Scientist: The target is a DUF2188 domain-containing protein from Actinomycetes.

Target sequence: MGQRHVVPGGGGGGWKVVGAATGSTESSTNTQADAIDEARRQLENSDGGEILIHGIDGSVRDRRTVQSS

Starting antibody Fv: VH: QVQLVQSGAEVKKPGASVKVSCKAFGYTFTLHGIHWVRQAPGQGLEWVGWIIPVPGYTNYAQKFQGRVTMTRDTSISTAYMELSRLRSDDTAVYYCARGSIKYYGFDIWGQGTMVTVSS VL: DIQMTQSPSSVSASVGDRVTIACRASESISSYLNWYQQRPGKAPQLLIYAASTLHSGVPSRFSGSGSGTDFTLTINSLQPEDFATYYCQQAYTVRSTFGGGTKLEIK

Structure prediction before any mutation:
């Protein structure tokens, strides 16, 4: 089961999808909603897992479970 | 009780580095961002950056890019801030603070660590 | 980065007075503004978040208002323990910024 983190980007705004295992930015989007959608797509296309959604203060605001497709 | 406890005061020479620790108690360390804020003597508050303990993702204020590194050890619920190439205007109290799960503010602060940079 | 301007930089007041402190953002931050109280020698403490919501345990004599770029903190019926420095903070962007502070002194 995979894990993806949706985190706010730097001072220029935007949002990122970061893999829990790698700690690396896997995708960047303009909006949080787009980052959540991309994280869901990545997990659906692999072995499913969990999305942790972080607010602009870095704290976890929401979690979502994703089934593999 | 929920608290953040920081390492003790440091005295450094210009050009050196300092690493300050911030240990969390009484809450789930991995659910909250850890922010670092400094305050020079007689001055206001200045945000330095933050780290998300899992997956270790960081963001730094522009003026500290290239000089600050924030890390953590989740096994001991501890965050670290390292500031390199110190100069006299880095003299300040350095605070760690917890981001709120339900709020945008910093609801728990460490006691502060005085870092003095003098020749 | 978003610049935060507080005014006044200091104010002298008596116990029982009403005090208003202003904070202005260089661009709209919606309602993502926090206020902190810092007593001498102590770490800051969260006072108000989301422009107007009191943090747990904060006395009702404190209130916050505003949205967009202009915000105020009001202290009604000032108490001795309220003599401190007050900071606003934008939490609209990741690279958060603080106002310069307002020192509230006893007259």
């Amino acid at each position: 089961m995979g894990q993806r983190h949706v985190v706010p980007g730097g001072g220029g705004g935007g949002w990122k999808v970061v893999g829990a295992a790698t700690g690396s930015t896997e995708s960047s989007t303009n909006t949080q909603a787009d980052a959540i959608d991309e994280a869901r797509r990545q997990l659906e296309n692999s072995d499913g897992g969990e999305i942790l959604i972080h607010g602009i203060d870095g704290s976890v605001r929401d979690r979502r479970t994703v089934q593999s497709s | 009780q929920v608290q953040l406890v920081q390492s003790g005061a440091e005295v450094k020479k210009p050009g050196a580095s300092v690493k300050v620790s911030c240990k969390a108690f009484g809450y789930t360390f991995t659910l909250h961002g850890i922010h670092w804020v400094r305050q020079a003597p007689g001055q206001g508050l200045e945000w330095v950056g933050w780290i998300i303990p899992v997956p270790g993702y960081t963001n730094y204020a522009q003026k500290f890019q290239g000089r600050v590194t924030m890390t953590r050890d989740t096994s001991i619920s501890t965050a670290y801030m390292e500031l390199s190439r110190l100069r006299s205007d880095d003299t300040a109290v350095y605070y760690c603070a917890r981001g709120s799960i339900k709020y945008y503010g910093f609801d728990i602060w460490g006691q502060g660590t005085m870092v003095t940079v003098s020749s | 980065d978003i610049q935060m301007t507080q005014s006044p930089s200091s104010v002298s007041a008596s116990v029982g007075d009403r005090v208003t402190i202003a904070c202005r953002a260089s661009e709209s931050i919606s309602s993502y503004l926090n206020w902190y109280q810092q007593r001498p020698g102590k770490a800051p403490q969260l006072l108000i978040y989301a422009a107007s919501t009191l943090h747990s345990g904060v006395p009702s004599r404190f209130s916050g208002s505003g949205s967009g770029t202009d915000f105020t903190l009001t202290i009604n019926s000032l108490q001795p323990e309220d003599f401190a420095t007050y900071y606003c903070q934008q939490a609209y962007t990741v690279r958060s910024t603080f106002g310069g502070g307002t020192k509230l002194e006893i007259k």

Colleague: All structures and binding effects here are computed, and none has been tested experimentally.

Scientist: Numbering each chain sequentially, with H: for heavy, L: for light and no prefix for the target, what does H:V54I do?

Colleague: Predicted binding is weaker. In CDR-H2, H:Val54 rests against His5 and hydrogen-bonds to it through its backbone. Isoleucine's extra carbon may crowd that contact, but the variant cannot be placed reliably.

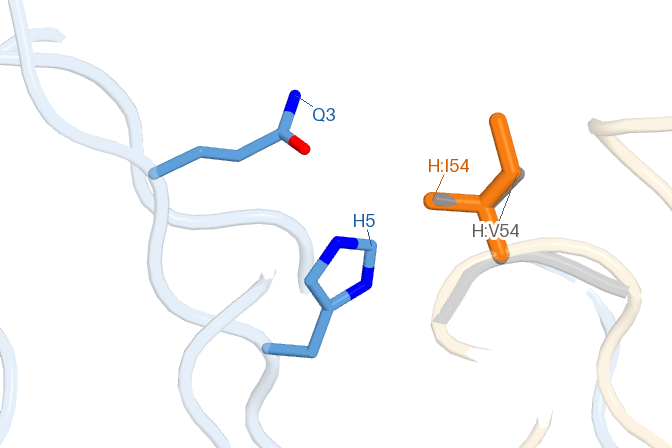
H:V54I near Gln3 and His5, with the old side chain gray, the new one orange and target residues blue. Each close-up shows one of several predicted models, with close polar atoms joined by dashes; the description keeps to bonds found in a majority of the models.

Scientist: What about H:K102D in CDR-H3?

Colleague: The calculation disfavors it. H:Lys102 only grazes Arg61, and an acid might seem a better neighbor for arginine. The variant's geometry is uncertain, and the contacts don't explain the loss.

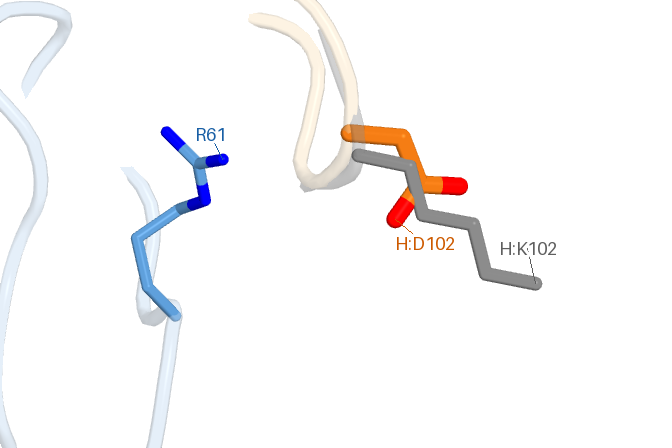
H:K102D beside target Arg61.

Scientist: And H:Y57W in CDR-H2?

Colleague: It is expected to be a weaker binder. H:Tyr57 lies against Val7, Lys16 and Val18 and hydrogen-bonds to Lys16. Tryptophan's placement is unclear, but its larger ring and missing hydroxyl may suit these strands less well.

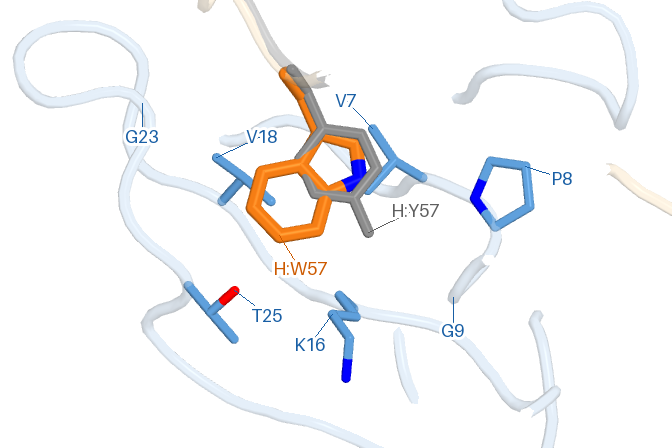
H:Y57W with target Val7, Lys16 and Val18.

Scientist: How does H:P55H fare in the same loop?

Colleague: The modelled interface deteriorates sharply. H:Pro55 touches His5 and Val18, whereas histidine has no dependable position. A polar aromatic ring may be a poor match for this partly hydrophobic patch.

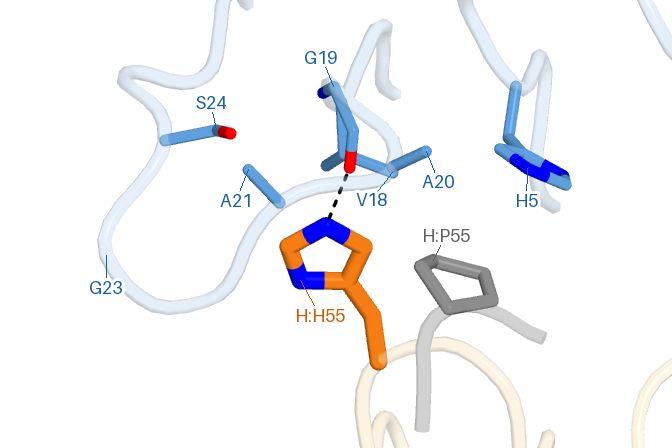
H:P55H near target His5, Val18 and Ala20.

Scientist: What happens with L:A91M in CDR-L3?

Colleague: The modelled interface improves, and this variant replaces the starting design as the current lead. L:Ala91 scarcely reaches Ile56, while methionine settles against Asp57. L:Val94 also gains contact with Ile56, and H:Pro55 with Ala20. The longer, flexible side chain probably fills space beside the target loop.

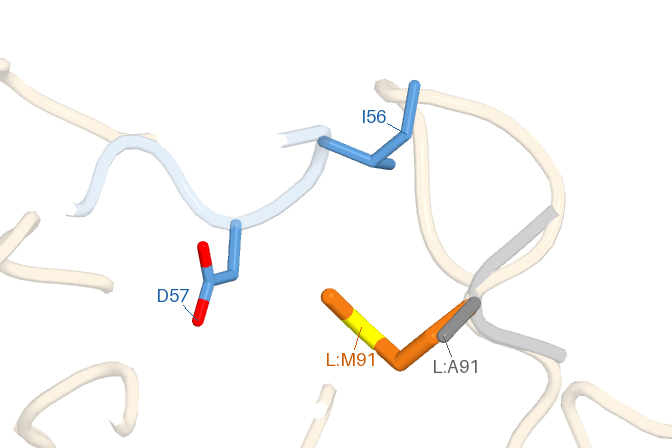
L:A91M with target Ile56 and Asp57.

Scientist: And L:M91G at that same position?

Colleague: It is predicted to bind more weakly, so methionine stays. Glycine gives up the Asp57 contact and only brushes Ile56, while L:Val94 loses its packing against Ile56. That supports the idea that reach matters here.

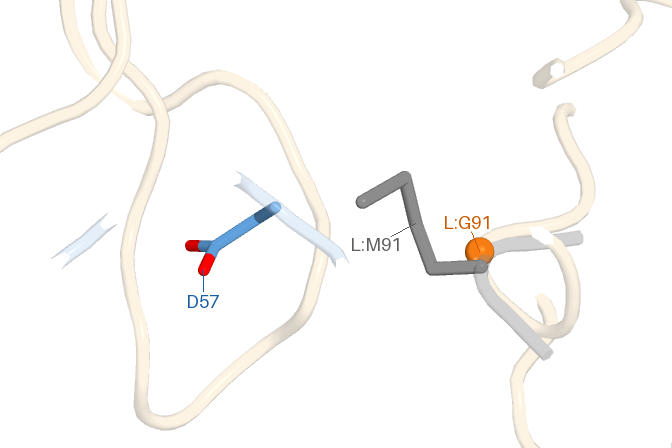
L:M91G beside target Asp57.

Scientist: What does H:G33Q do in CDR-H1?

Colleague: Predicted binding is much weaker than for the current lead. The backbone of H:Gly33 hydrogen-bonds to Ser59, so the target loop lies very close. No trustworthy arrangement emerges for glutamine, which may be too long for the gap.

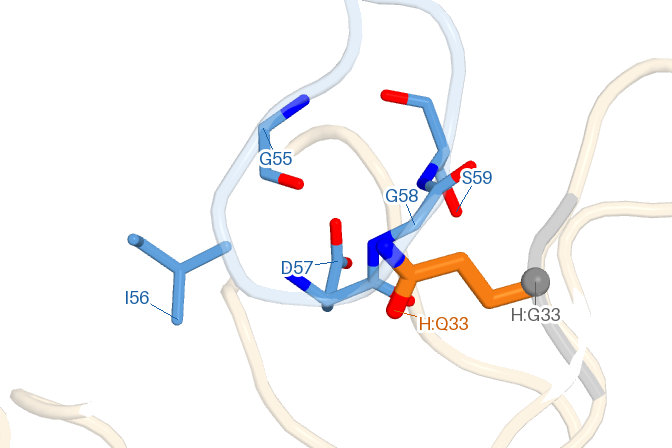
H:G33Q laid onto the earlier design's pose, beside target Gly55 through Ser59.

Scientist: How about H:I52N in CDR-H2?

Colleague: It is strongly disfavored by the calculation. H:Ile52 nestles among Val7, His54 and Gly58. Asparagine is similar in size but polar, so it plausibly sacrifices hydrophobic packing, though its own contacts are uncertain.

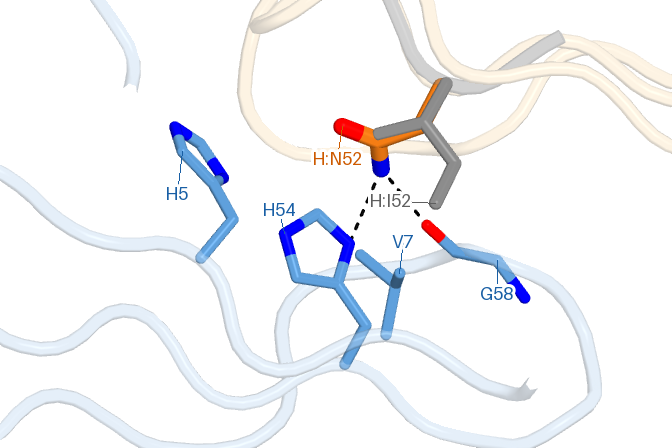
H:I52N among target Val7, His54 and Gly58.

Scientist: And an aromatic residue there, H:I52Y?

Colleague: That variant is expected to be a far weaker binder. The model cannot settle how it sits, but tyrosine's long, flat side chain may not fit where isoleucine meets Val7, His54 and Gly58.

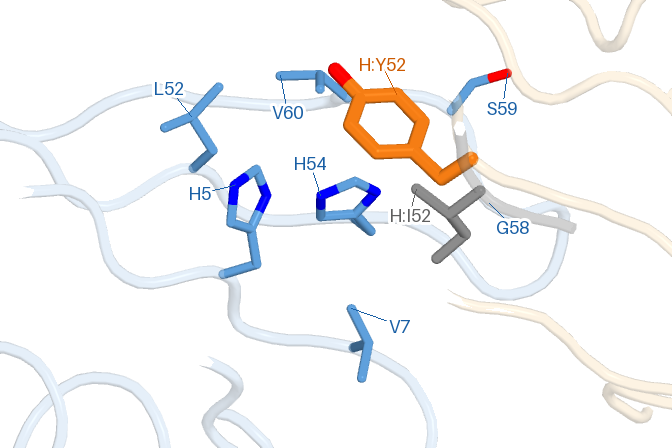
H:I52Y with target Val7, His54, Gly58 and their neighbors.

Scientist: Back in CDR-H1, what comes of H:G33I?

Colleague: The modelled interface deteriorates severely, leaving no reliable bound structure. Isoleucine branches right beside the backbone and could prevent the close approach that lets H:Gly33 bond to Ser59.

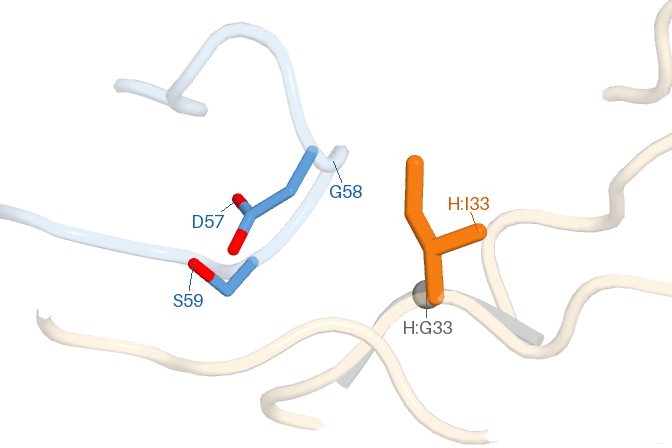
H:G33I near target Asp57, Gly58 and Ser59.

Scientist: What about H:G99K in CDR-H3?

Colleague: It is predicted to bind far more weakly. H:Gly99 also hydrogen-bonds to Ser59 through its backbone. Lysine's contacts cannot be assigned with confidence, but a long, charged side chain may be hard to bury here, even near Asp57.

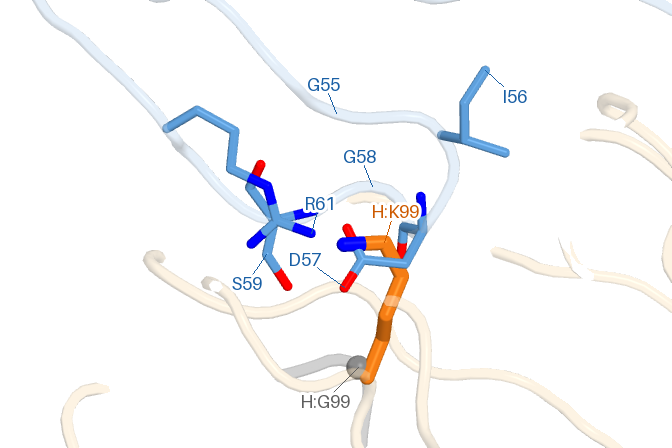
H:G99K superimposed on the earlier design's pose, with target Asp57, Ser59 and Arg61.

Scientist: How does H:G33H compare with the current lead?

Colleague: The calculation heavily disfavors it. Whether the backbone bond to Ser59 survives is unclear, since the binding geometry is unresolved. Like glutamine and isoleucine, histidine probably needs more room than this site offers.

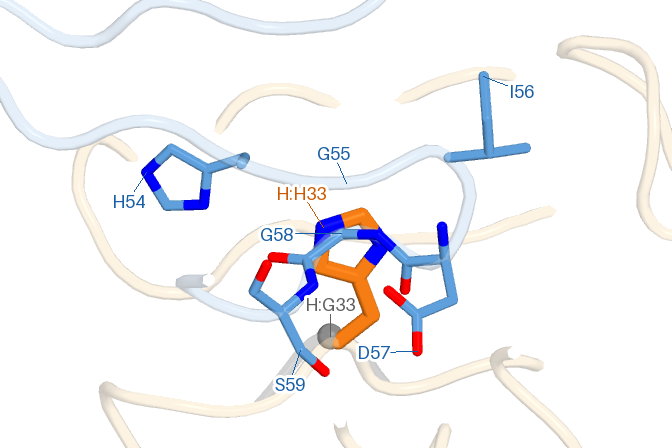
H:G33H overlaid on the earlier design's pose, beside target His54 through Ser59.

Scientist: And H:I52R?

Colleague: Predicted binding is much weaker, with no well-defined fit for arginine to replace the packing against Val7, His54 and Gly58. Together with asparagine and tyrosine, this suggests the site needs a side chain that is both compact and nonpolar.

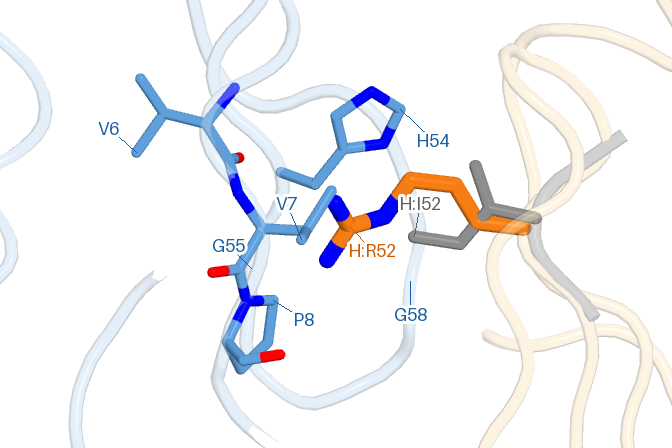
H:I52R placed on the earlier design's pose, near target Val7, His54 and Gly58.

Scientist: What does H:G99A do?

Colleague: The modelled interface improves greatly, making this the current lead. Alanine keeps the backbone bond to Ser59 and adds packing against Asp57. Nearby, H:Trp50 gains a hydrogen bond to the Ile56 backbone, and the H:Ser100 backbone trades its bond to Asp57 for further bonding to Ser59. A methyl group seems to fill a space too small for lysine, and it may also stiffen the loop.

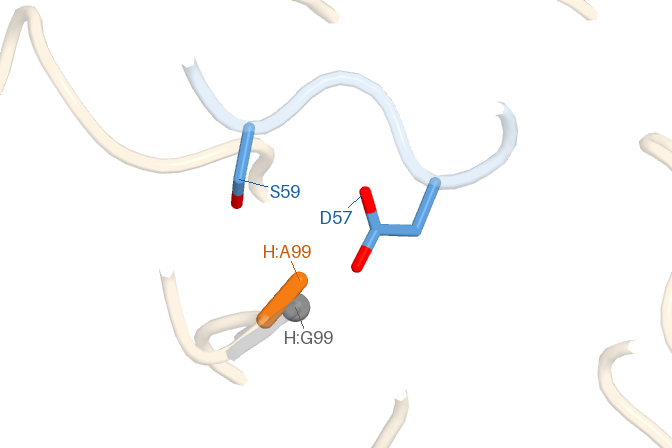
H:G99A with target Asp57 and Ser59.

Scientist: Returning to CDR-H2, how does H:P55I fare?

Colleague: It is predicted to bind more tightly and becomes the current lead. Isoleucine touches His5 and Val18, as proline does. Elsewhere, H:Tyr104 gains contact with Gly55, while H:Val54 loses its backbone bond to His5. An aliphatic side chain may suit Val18 better than histidine does, but the contacts don't clearly explain the advantage over proline.

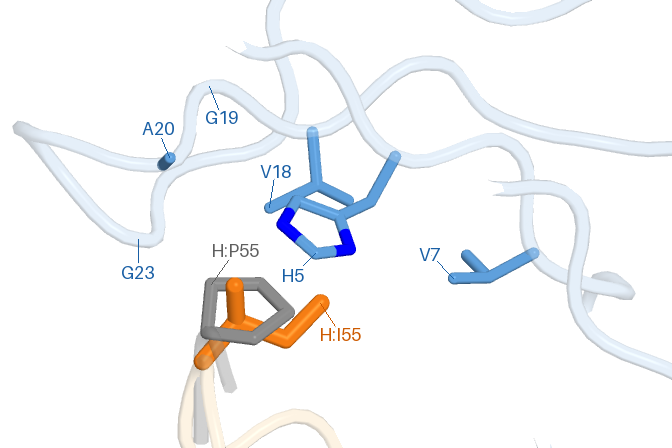
H:P55I near target His5, Val7 and Val18.

Scientist: And H:G33A?

Colleague: Predicted binding is essentially unchanged, so the current lead keeps glycine. Alanine preserves the backbone bond to Ser59 and adds contact with Gly58. However, H:Trp50 loses its packing against Ile56, and H:Ile101 its backbone bond to Arg61. A methyl group apparently fits, with gains and losses that may cancel.

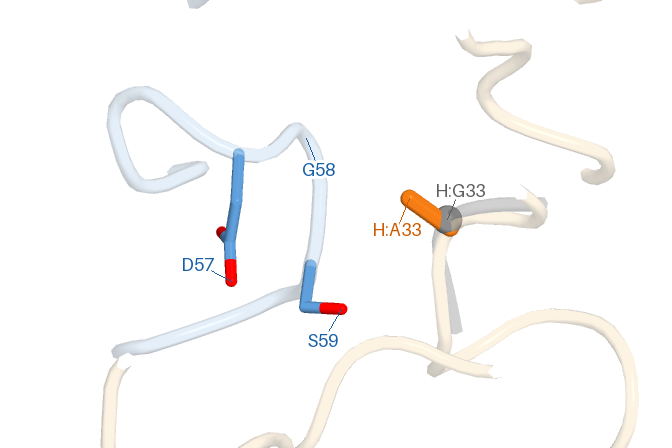
H:G33A beside target Asp57, Gly58 and Ser59.

Scientist: Which design comes out best overall?

Colleague: The one carrying L:A91M, H:G99A and H:P55I. Its interface is modelled with confidence, and it is expected to be a much stronger binder than the starting antibody.

Final sequence: VH: QVQLVQSGAEVKKPGASVKVSCKAFGYTFTLHGIHWVRQAPGQGLEWVGWIIPVIGYTNYAQKFQGRVTMTRDTSISTAYMELSRLRSDDTAVYYCARASIKYYGFDIWGQGTMVTVSS VL: DIQMTQSPSSVSASVGDRVTIACRASESISSYLNWYQQRPGKAPQLLIYAASTLHSGVPSRFSGSGSGTDFTLTINSLQPEDFATYYCQQMYTVRSTFGGGTKLEIK

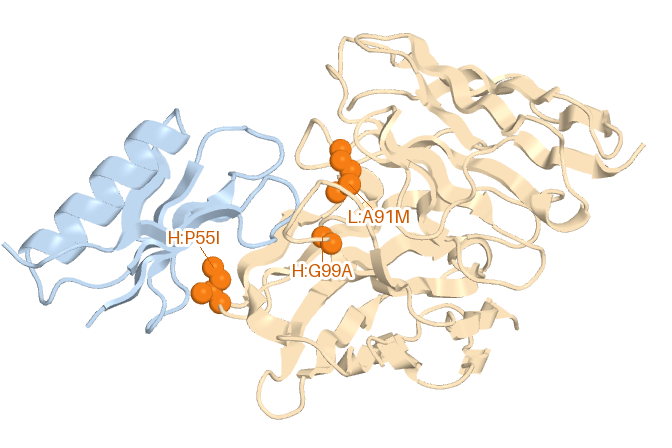
The final complex, with the target pale blue, the binder pale orange and the side chains from L:A91M, H:G99A and H:P55I as orange spheres.

Scientist: So what does this target want from a binder?

Colleague: The predictions favor a close fit around the stretch from Gly55 to Arg61. H:His35, H:Trp50, H:Ala99, H:Tyr104 and L:Met91 surround Asp57, and H:Leu31 pairs with Val60. The backbones of H:Gly33, H:Ala99 and H:Ser100 bond to Ser59, while those of H:Ser100, H:Ile101 and H:Tyr103 hold Arg61. Size appears decisive here: glycine or alanine at H:33, alanine at H:99, and methionine's longer reach at L:91.

Across the target's strands, they favor aliphatic side chains, with H:Ile52 against Val7 and His54, H:Val54 against His5, and H:Ile55 against His5 and Val18. H:Tyr57 adds a ring over Val7 and Lys16.

They argue most strongly against bulky residues at H:33, lysine at H:99, polar or large replacements for H:Ile52, and histidine at H:55. Enlarging H:Val54 or H:Tyr57, reversing the charge of H:Lys102, and trimming L:Met91 are also disfavored.